The target is a single-strand binding protein from Nocardioidaceae.

Target sequence: MTVARVEKEPSPDDGERMGPAGGLATVNEVRLIGRLSLAAEERDLPSGDQLTAFRVVVNRPRDKRRGSRVQIDALECHTWVARVRRAAMTWQVGDVIEVNGSLRRRFFKTGGRLQSMTEVEVLTARRVSRAAAATRQAS

Starting binder, a minibinder: GESIPERFDRLVERAVDDGPTPEAVEAFREIFREIADSPEFFRFRAGQLYDHIAAAYSPEAAERFLAEVFRGQ

All the structures and binding outcomes here are computed predictions, and none has been measured in an experiment.

Does D37->E leave the binder holding the target better or worse? Worse, by prediction. In a loop before the binder's third helix, D37 rests against the target's T110 and hydrogen bonds to it. Glutamate keeps the charge but is one carbon longer, which may spoil that fit, and the complex can no longer be modelled with confidence.

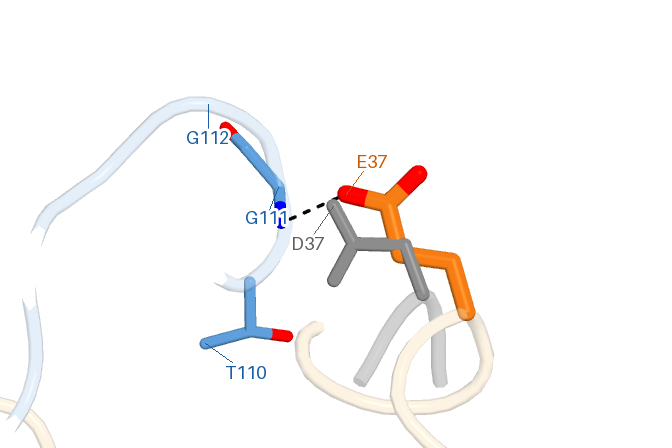
D37->E near the target's T110, G111 and G112, with the old side chain gray, the new one orange and target residues blue. In every panel, a dashed line is a polar contact in that particular model; only those that persist from model to model count as bonds in the text.

Would the E13->G design outcompete the starting binder? No, it is predicted to lose. E13, on the first helix, forms a salt bridge with R66 in a target loop. Glycine has no side chain to pair with arginine and also tends to loosen helices. Either could explain why no reliable binding mode emerges.

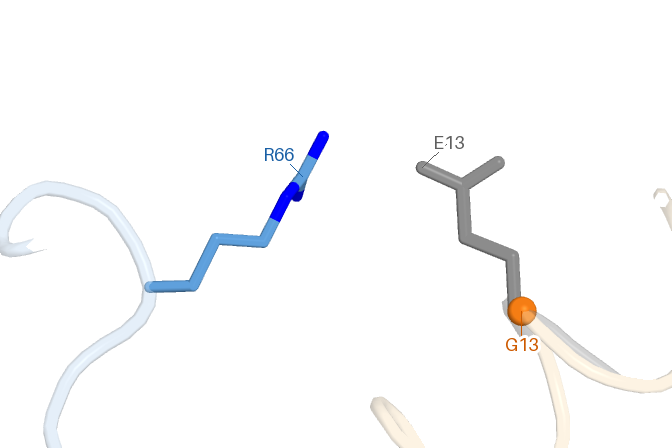
E13->G beside the target's R66.

Does the binder do better with D51->H? No, predicted binding is far worse. From the third helix, D51 makes a salt bridge to the target's R55, hydrogen bonds to its S37, and lies against its R55, V57 and A74. Histidine is bulkier and mostly neutral, so it probably cannot take over these jobs, and the binder's placement becomes uncertain.

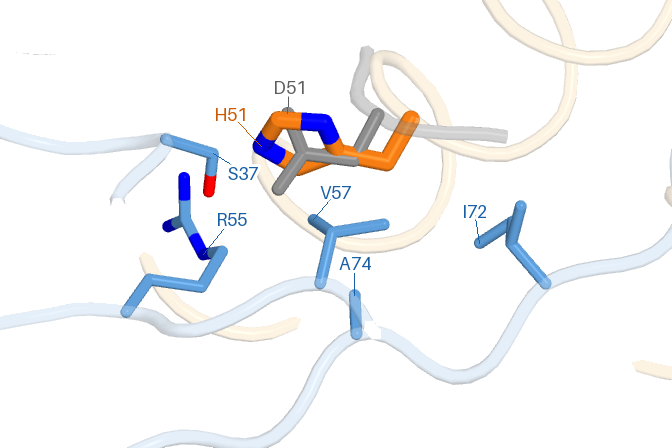
D51->H among the target's S37, R55, V57, I72 and A74.

Would you keep D51->S or drop it? Drop it, as modelled binding suffers. Serine is small and can hydrogen bond, but it has no charge to offer the target's R55, and again there is no dependable picture of the complex. Avoiding bulk is apparently not enough here, which points to a need for the carboxylate.

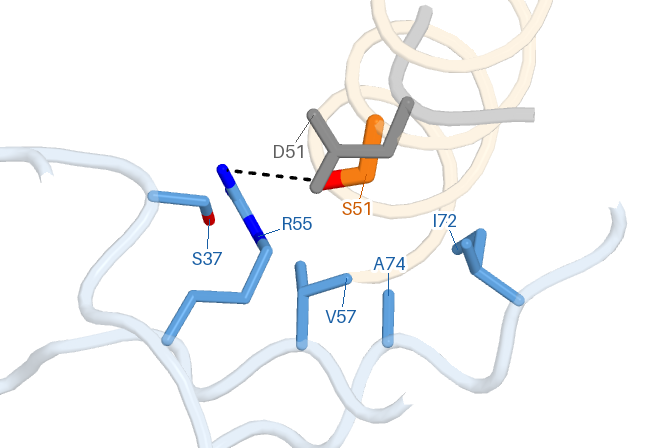
D51->S with the target's S37, R55, V57, I72 and A74.

Is the Q48->R design a stronger binder than the starting one? No, it is predicted to be much weaker. Q48, on the third helix, sits against the target's A74 and hydrogen bonds to both the A74 backbone and E76. Arginine might seem a good partner for E76, yet the binder finds no convincing position. The longer side chain may overshoot those partners, or be repelled by the target's nearby R55.

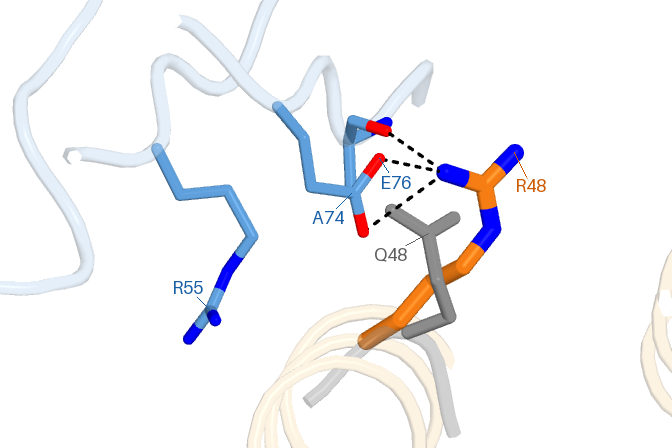
Q48->R near the target's R55, A74 and E76.

Does G47->D help or hurt binding? It hurts badly in the prediction. The backbone of G47, in the third helix, hydrogen bonds to the target's R55. An acid next to an arginine sounds attractive, but the modelled complex becomes unreliable. Glycine's lack of a side chain may be what lets the helix come so close.

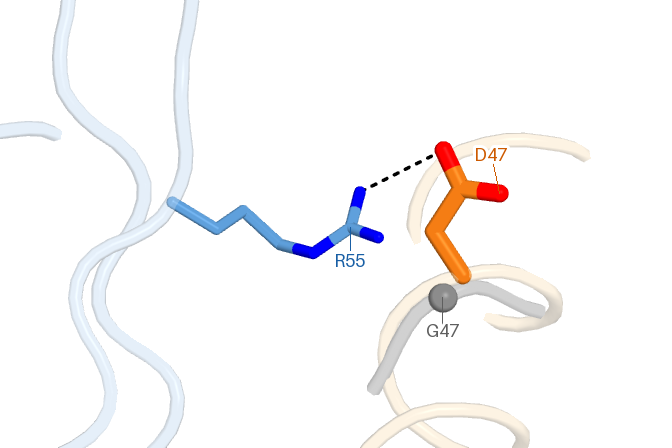
G47->D beside the target's R55.

Would the D37->A design beat the starting binder to the target? No, it would be expected to lose. Alanine cannot make the side-chain hydrogen bond that aspartate can offer the target's T110, and how this design docks is unclear. Since both lengthening and trimming hurt, the loop seems to need aspartate's particular reach and polarity.

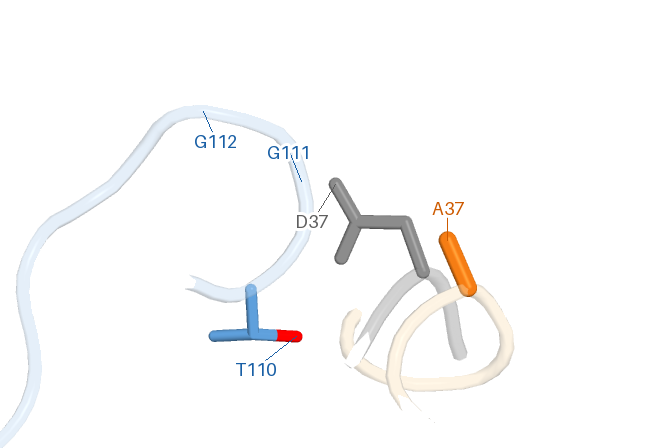
D37->A near the target's T110, G111 and G112.

Is binding better with F44->M? Yes, it is predicted to be far better. F44, on the third helix, lies against E76 and M117 on the target's strands, and methionine touches the same two residues. The contacts alone don't explain the gain, though a slim, flexible chain may settle here more easily than a rigid ring. This becomes the best design so far, and M44 is carried forward.

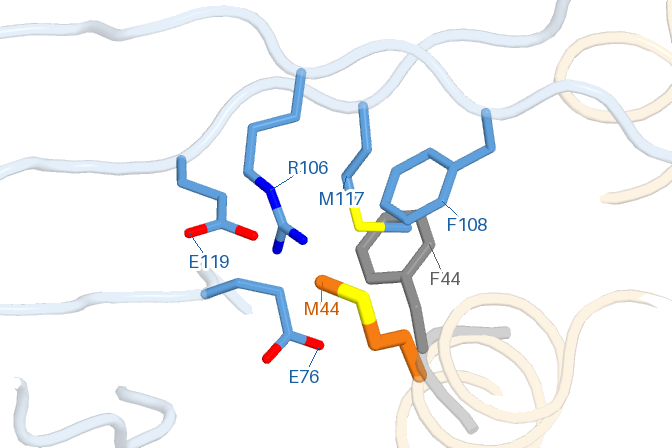
F44->M among the target's E76, R106, F108, M117 and E119.

Should F41->L be kept or dropped? Dropped, because computed binding falls sharply. F41, on the third helix, nestles against the target's F108, T110 and Q115. Leucine is hydrophobic too, but probably cannot cover this patch as a broad aromatic ring does, and the design has no trustworthy bound arrangement.

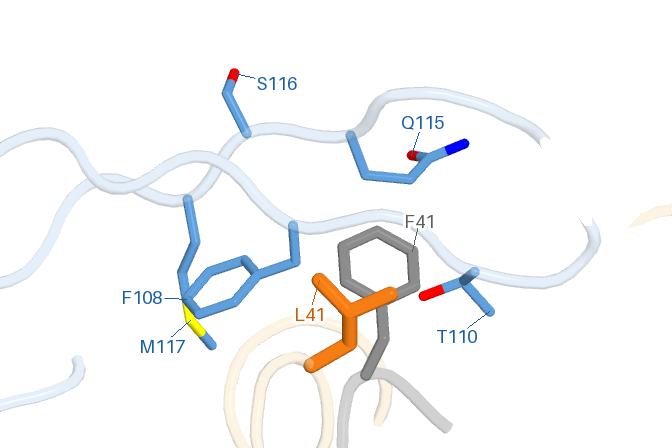
F41->L facing the target's F108, T110, Q115, S116 and M117.

With M44 in place, does G47->D make a stronger binder than the best design so far? No, a much weaker one, by prediction. This time the complex can be modelled, and D47 only grazes the target's L38 and R55 where glycine made a backbone hydrogen bond. The binder's E40 also loses its packing with the target's F108, and its R45 comes away from the target's M117. That fits the idea of a side chain at 47 nudging the helix out of place.

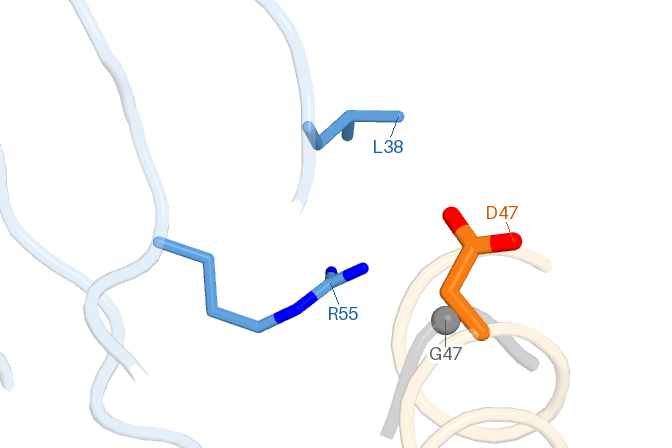
G47->D in the M44 design, near the target's L38 and R55.

Does M44->Y strengthen or weaken the binder's hold on the target? It weakens it greatly, as modelled. Tyrosine keeps methionine's contacts with the target's E76 and M117, reaches its F108 and hydrogen bonds to its R106, while the binder's R45 loses touch with M117. Extra contacts need not mean a better fit. Both aromatic residues trail methionine here, suggesting that a ring is too bulky or too stiff.

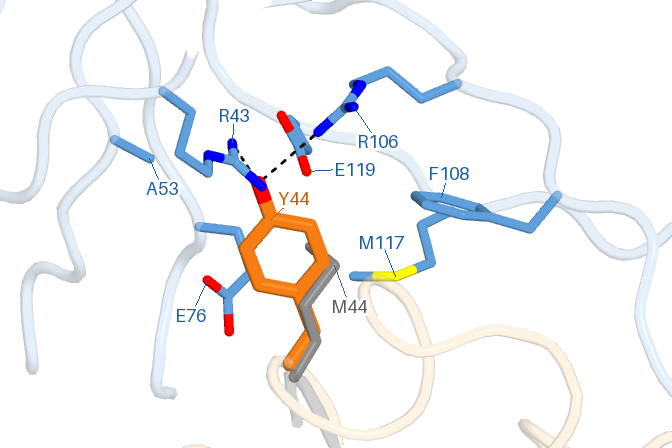
M44->Y with target residues including E76, R106, F108 and M117.

Would the D51->K design outcompete the best design so far? No, it is predicted to lose by a wide margin. D51 still bonds to the target's S37 and R55 and touches its V57. Lysine reverses the charge, likely turning attraction to R55 into repulsion, and no credible complex results. Like histidine and serine, it lacks the acid this spot seems to need.

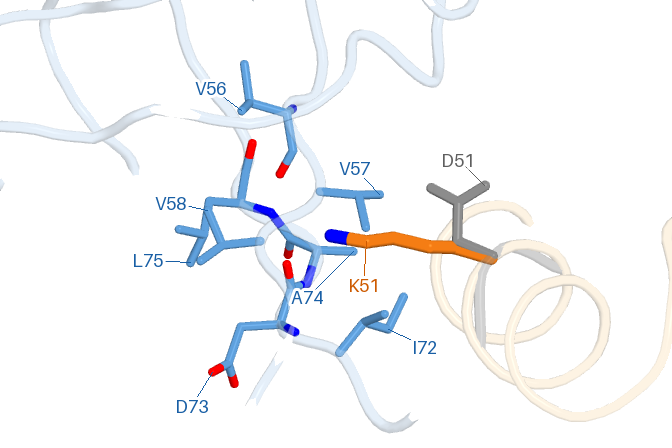
D51->K laid onto the earlier design's pose, near target residues including V57, I72 and A74.

Does the binder grip the target better with E13->D? Yes, predicted binding improves. Aspartate keeps the salt bridge to the target's R66, though not glutamate's packing against it, and elsewhere the binder's M44 gains contact with the target's F108. Together with the glycine result, this suggests that the charge matters and that a shorter acid lets the binder sit a little differently. D13 joins M44 in the best design so far.

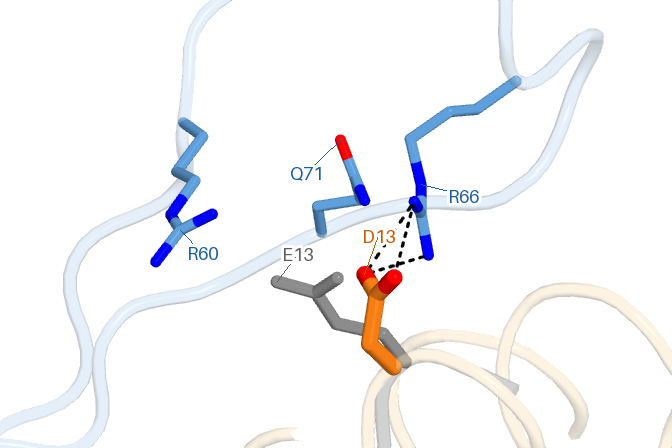
E13->D near the target's R60, R66 and Q71.

Would you hold on to S38->F? No, drop it, since binding is expected to weaken. S38, in the loop before the third helix, touches the target's T110. Phenylalanine touches both T110 and F108, but at an apparent cost. The binder loses I35's backbone hydrogen bond to T110, E40's packing on F108 and F41's packing on Q115, as though the ring were crowding its neighbours.

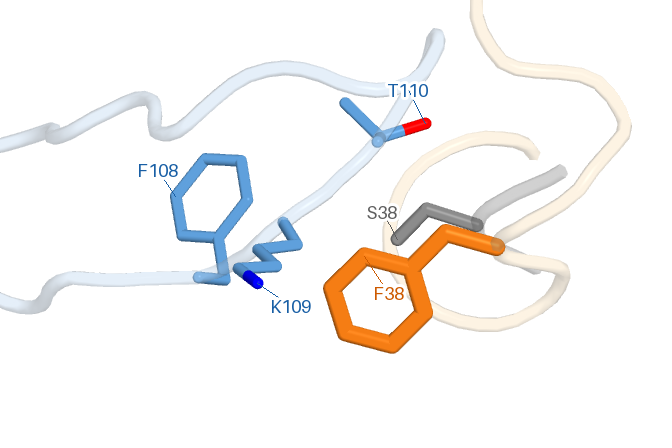
S38->F beside the target's F108, K109 and T110.

Is the R43->S design stronger than the best design so far? No, the two are predicted to be about equal. The binder's R43, on the third helix, lies close to the target's own R43, putting two positive charges together. Serine removes that pairing but makes no lasting contact itself, and the binder's A56 loses a backbone hydrogen bond to the target's R69. The effects may cancel, or the repulsion may simply be mild. The arginine stays.

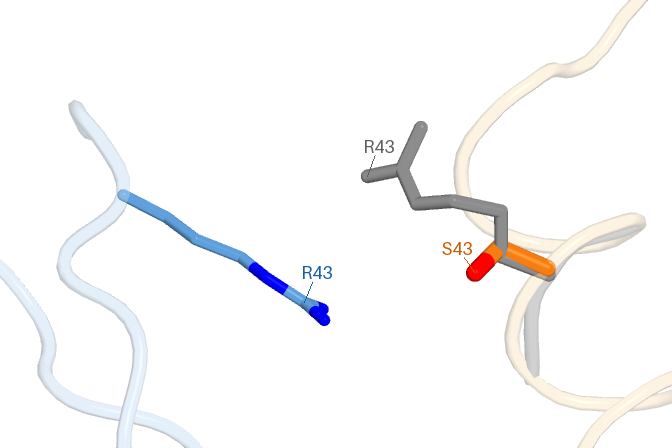
The binder's R43->S opposite the target's R43.

With R45->M, does the binder hold the target more or less tightly than the best design so far? More tightly, in the prediction. R45, on the third helix, leans on the target's M117, and methionine keeps that contact with an uncharged side chain that plausibly suits it better. On the binder's first helix, I4 gains a backbone hydrogen bond to the target's Q115, and P5 now meets both Q115 and M117, although I35 loses its backbone bond to the target's T110. M45 is carried forward with D13 and M44.

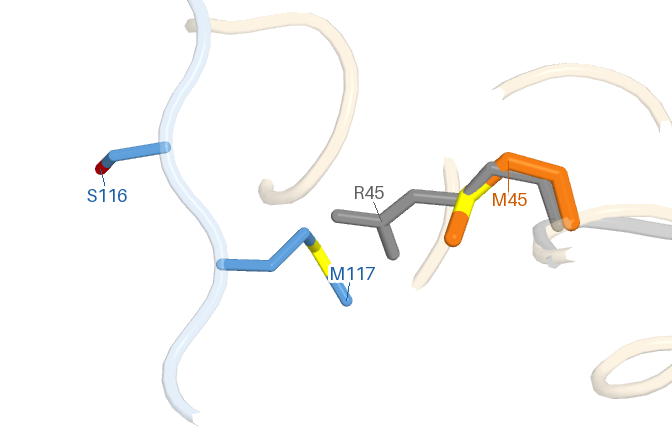
R45->M next to the target's S116 and M117.

Would the S38->Y design win out over the best design so far? No, it is expected to lose. Like phenylalanine, tyrosine adds the target's F108 to serine's contact with T110, but the binder's E40 and M44 both lose their packing on F108. A large ring at 38 seems to compete for a surface that the third helix already uses.

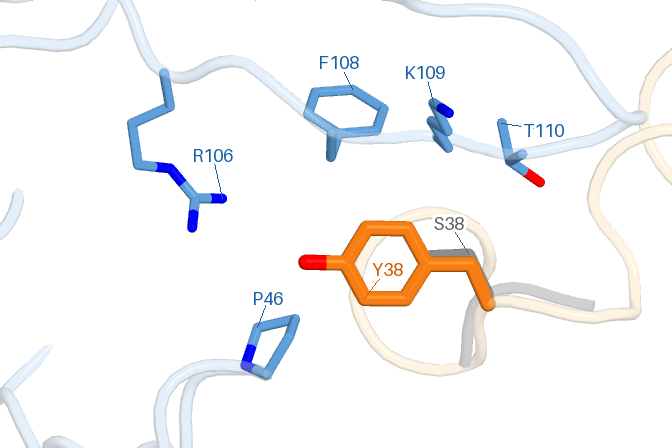
S38->Y with target residues including R106, F108 and T110.

Does the binder fare better with P5->F? No, modelled binding is far worse. P5, near the start of the first helix, fits against the target's Q115 and M117. Phenylalanine keeps only the M117 contact, and the binder's F41 loses its own contact with M117. Compact, rigid proline probably shapes this corner while leaving room for F41.

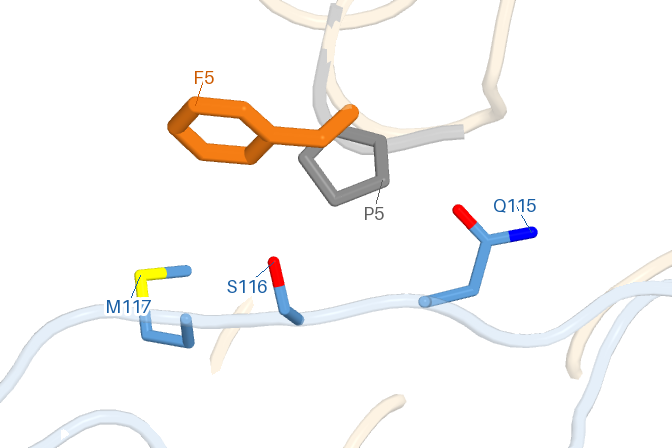
P5->F near the target's Q115, S116 and M117.

Would you keep or drop D37->K? Drop it, as predicted binding declines. Aspartate's hydrogen bond and packing with the target's T110 disappear, and lysine finds no stable partner. The binder's E34 picks up a backbone hydrogen bond to T110, while its D51 slips off the target's V57. As with glutamate and alanine, the likely problem is losing a short polar side chain that fits T110.

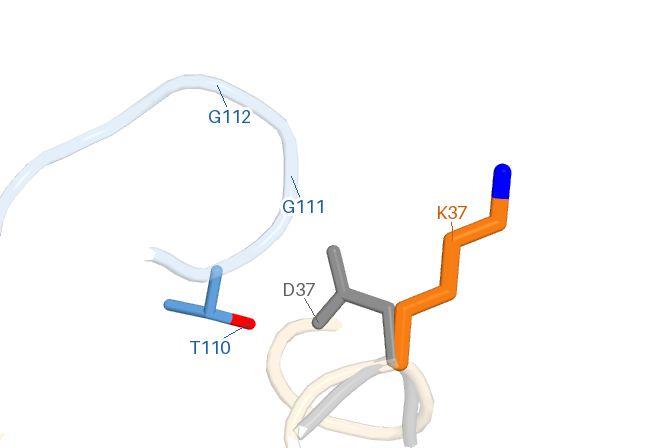
D37->K near the target's T110, G111 and G112.

The best design overall carries E13->D, F44->M and R45->M. Its interface is modelled with confidence, and it is predicted to bind far better than the starting binder.

Final sequence: GESIPERFDRLVDRAVDDGPTPEAVEAFREIFREIADSPEFFRMMAGQLYDHIAAAYSPEAAERFLAEVFRGQ

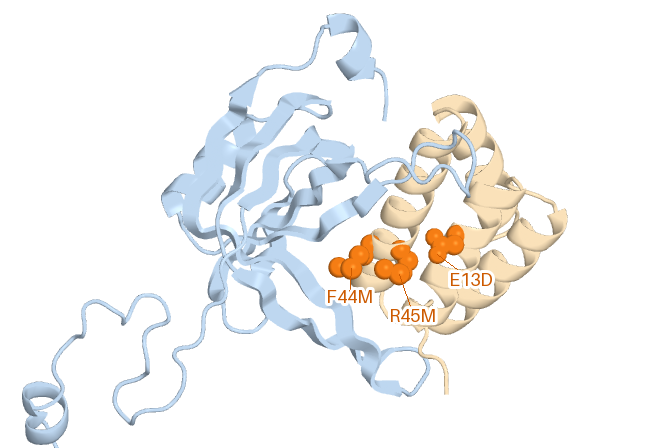
The whole final complex, with the target pale blue, the binder pale orange and the side chains that differ from the start as orange spheres.

The predictions favor a binder whose third helix lies closely along the target's strands. Around the target's F108 and M117, that means an aromatic F41 and flexible methionines at 44 and 45, with a compact P5 alongside. Further along the helix, they favor glycine at 47 against the target's R55, glutamine at 48 bonding to its A74 and E76, and aspartate at 51 pairing with its R55 and S37.

At the edges, the target's T110 seems best served by D37 and a small residue at 38. Its R66 favors a short acid at 13, although the final model shows D13 meeting it through a backbone hydrogen bond while the binder's D17 supplies a salt bridge. The binder's E40 also pairs with the target's R43 and R106, and its H52 and A55 cover the target's I72, but these positions remain untested.

The predictions argue against aromatic rings at 5, 38 and 44, leucine at 41, aspartate at 47, arginine at 48, and giving up the acids at 13, 37 or 51. Close fit appears to matter more on this surface than extra bulk, since a side chain that gains contacts of its own can cost its neighbours theirs.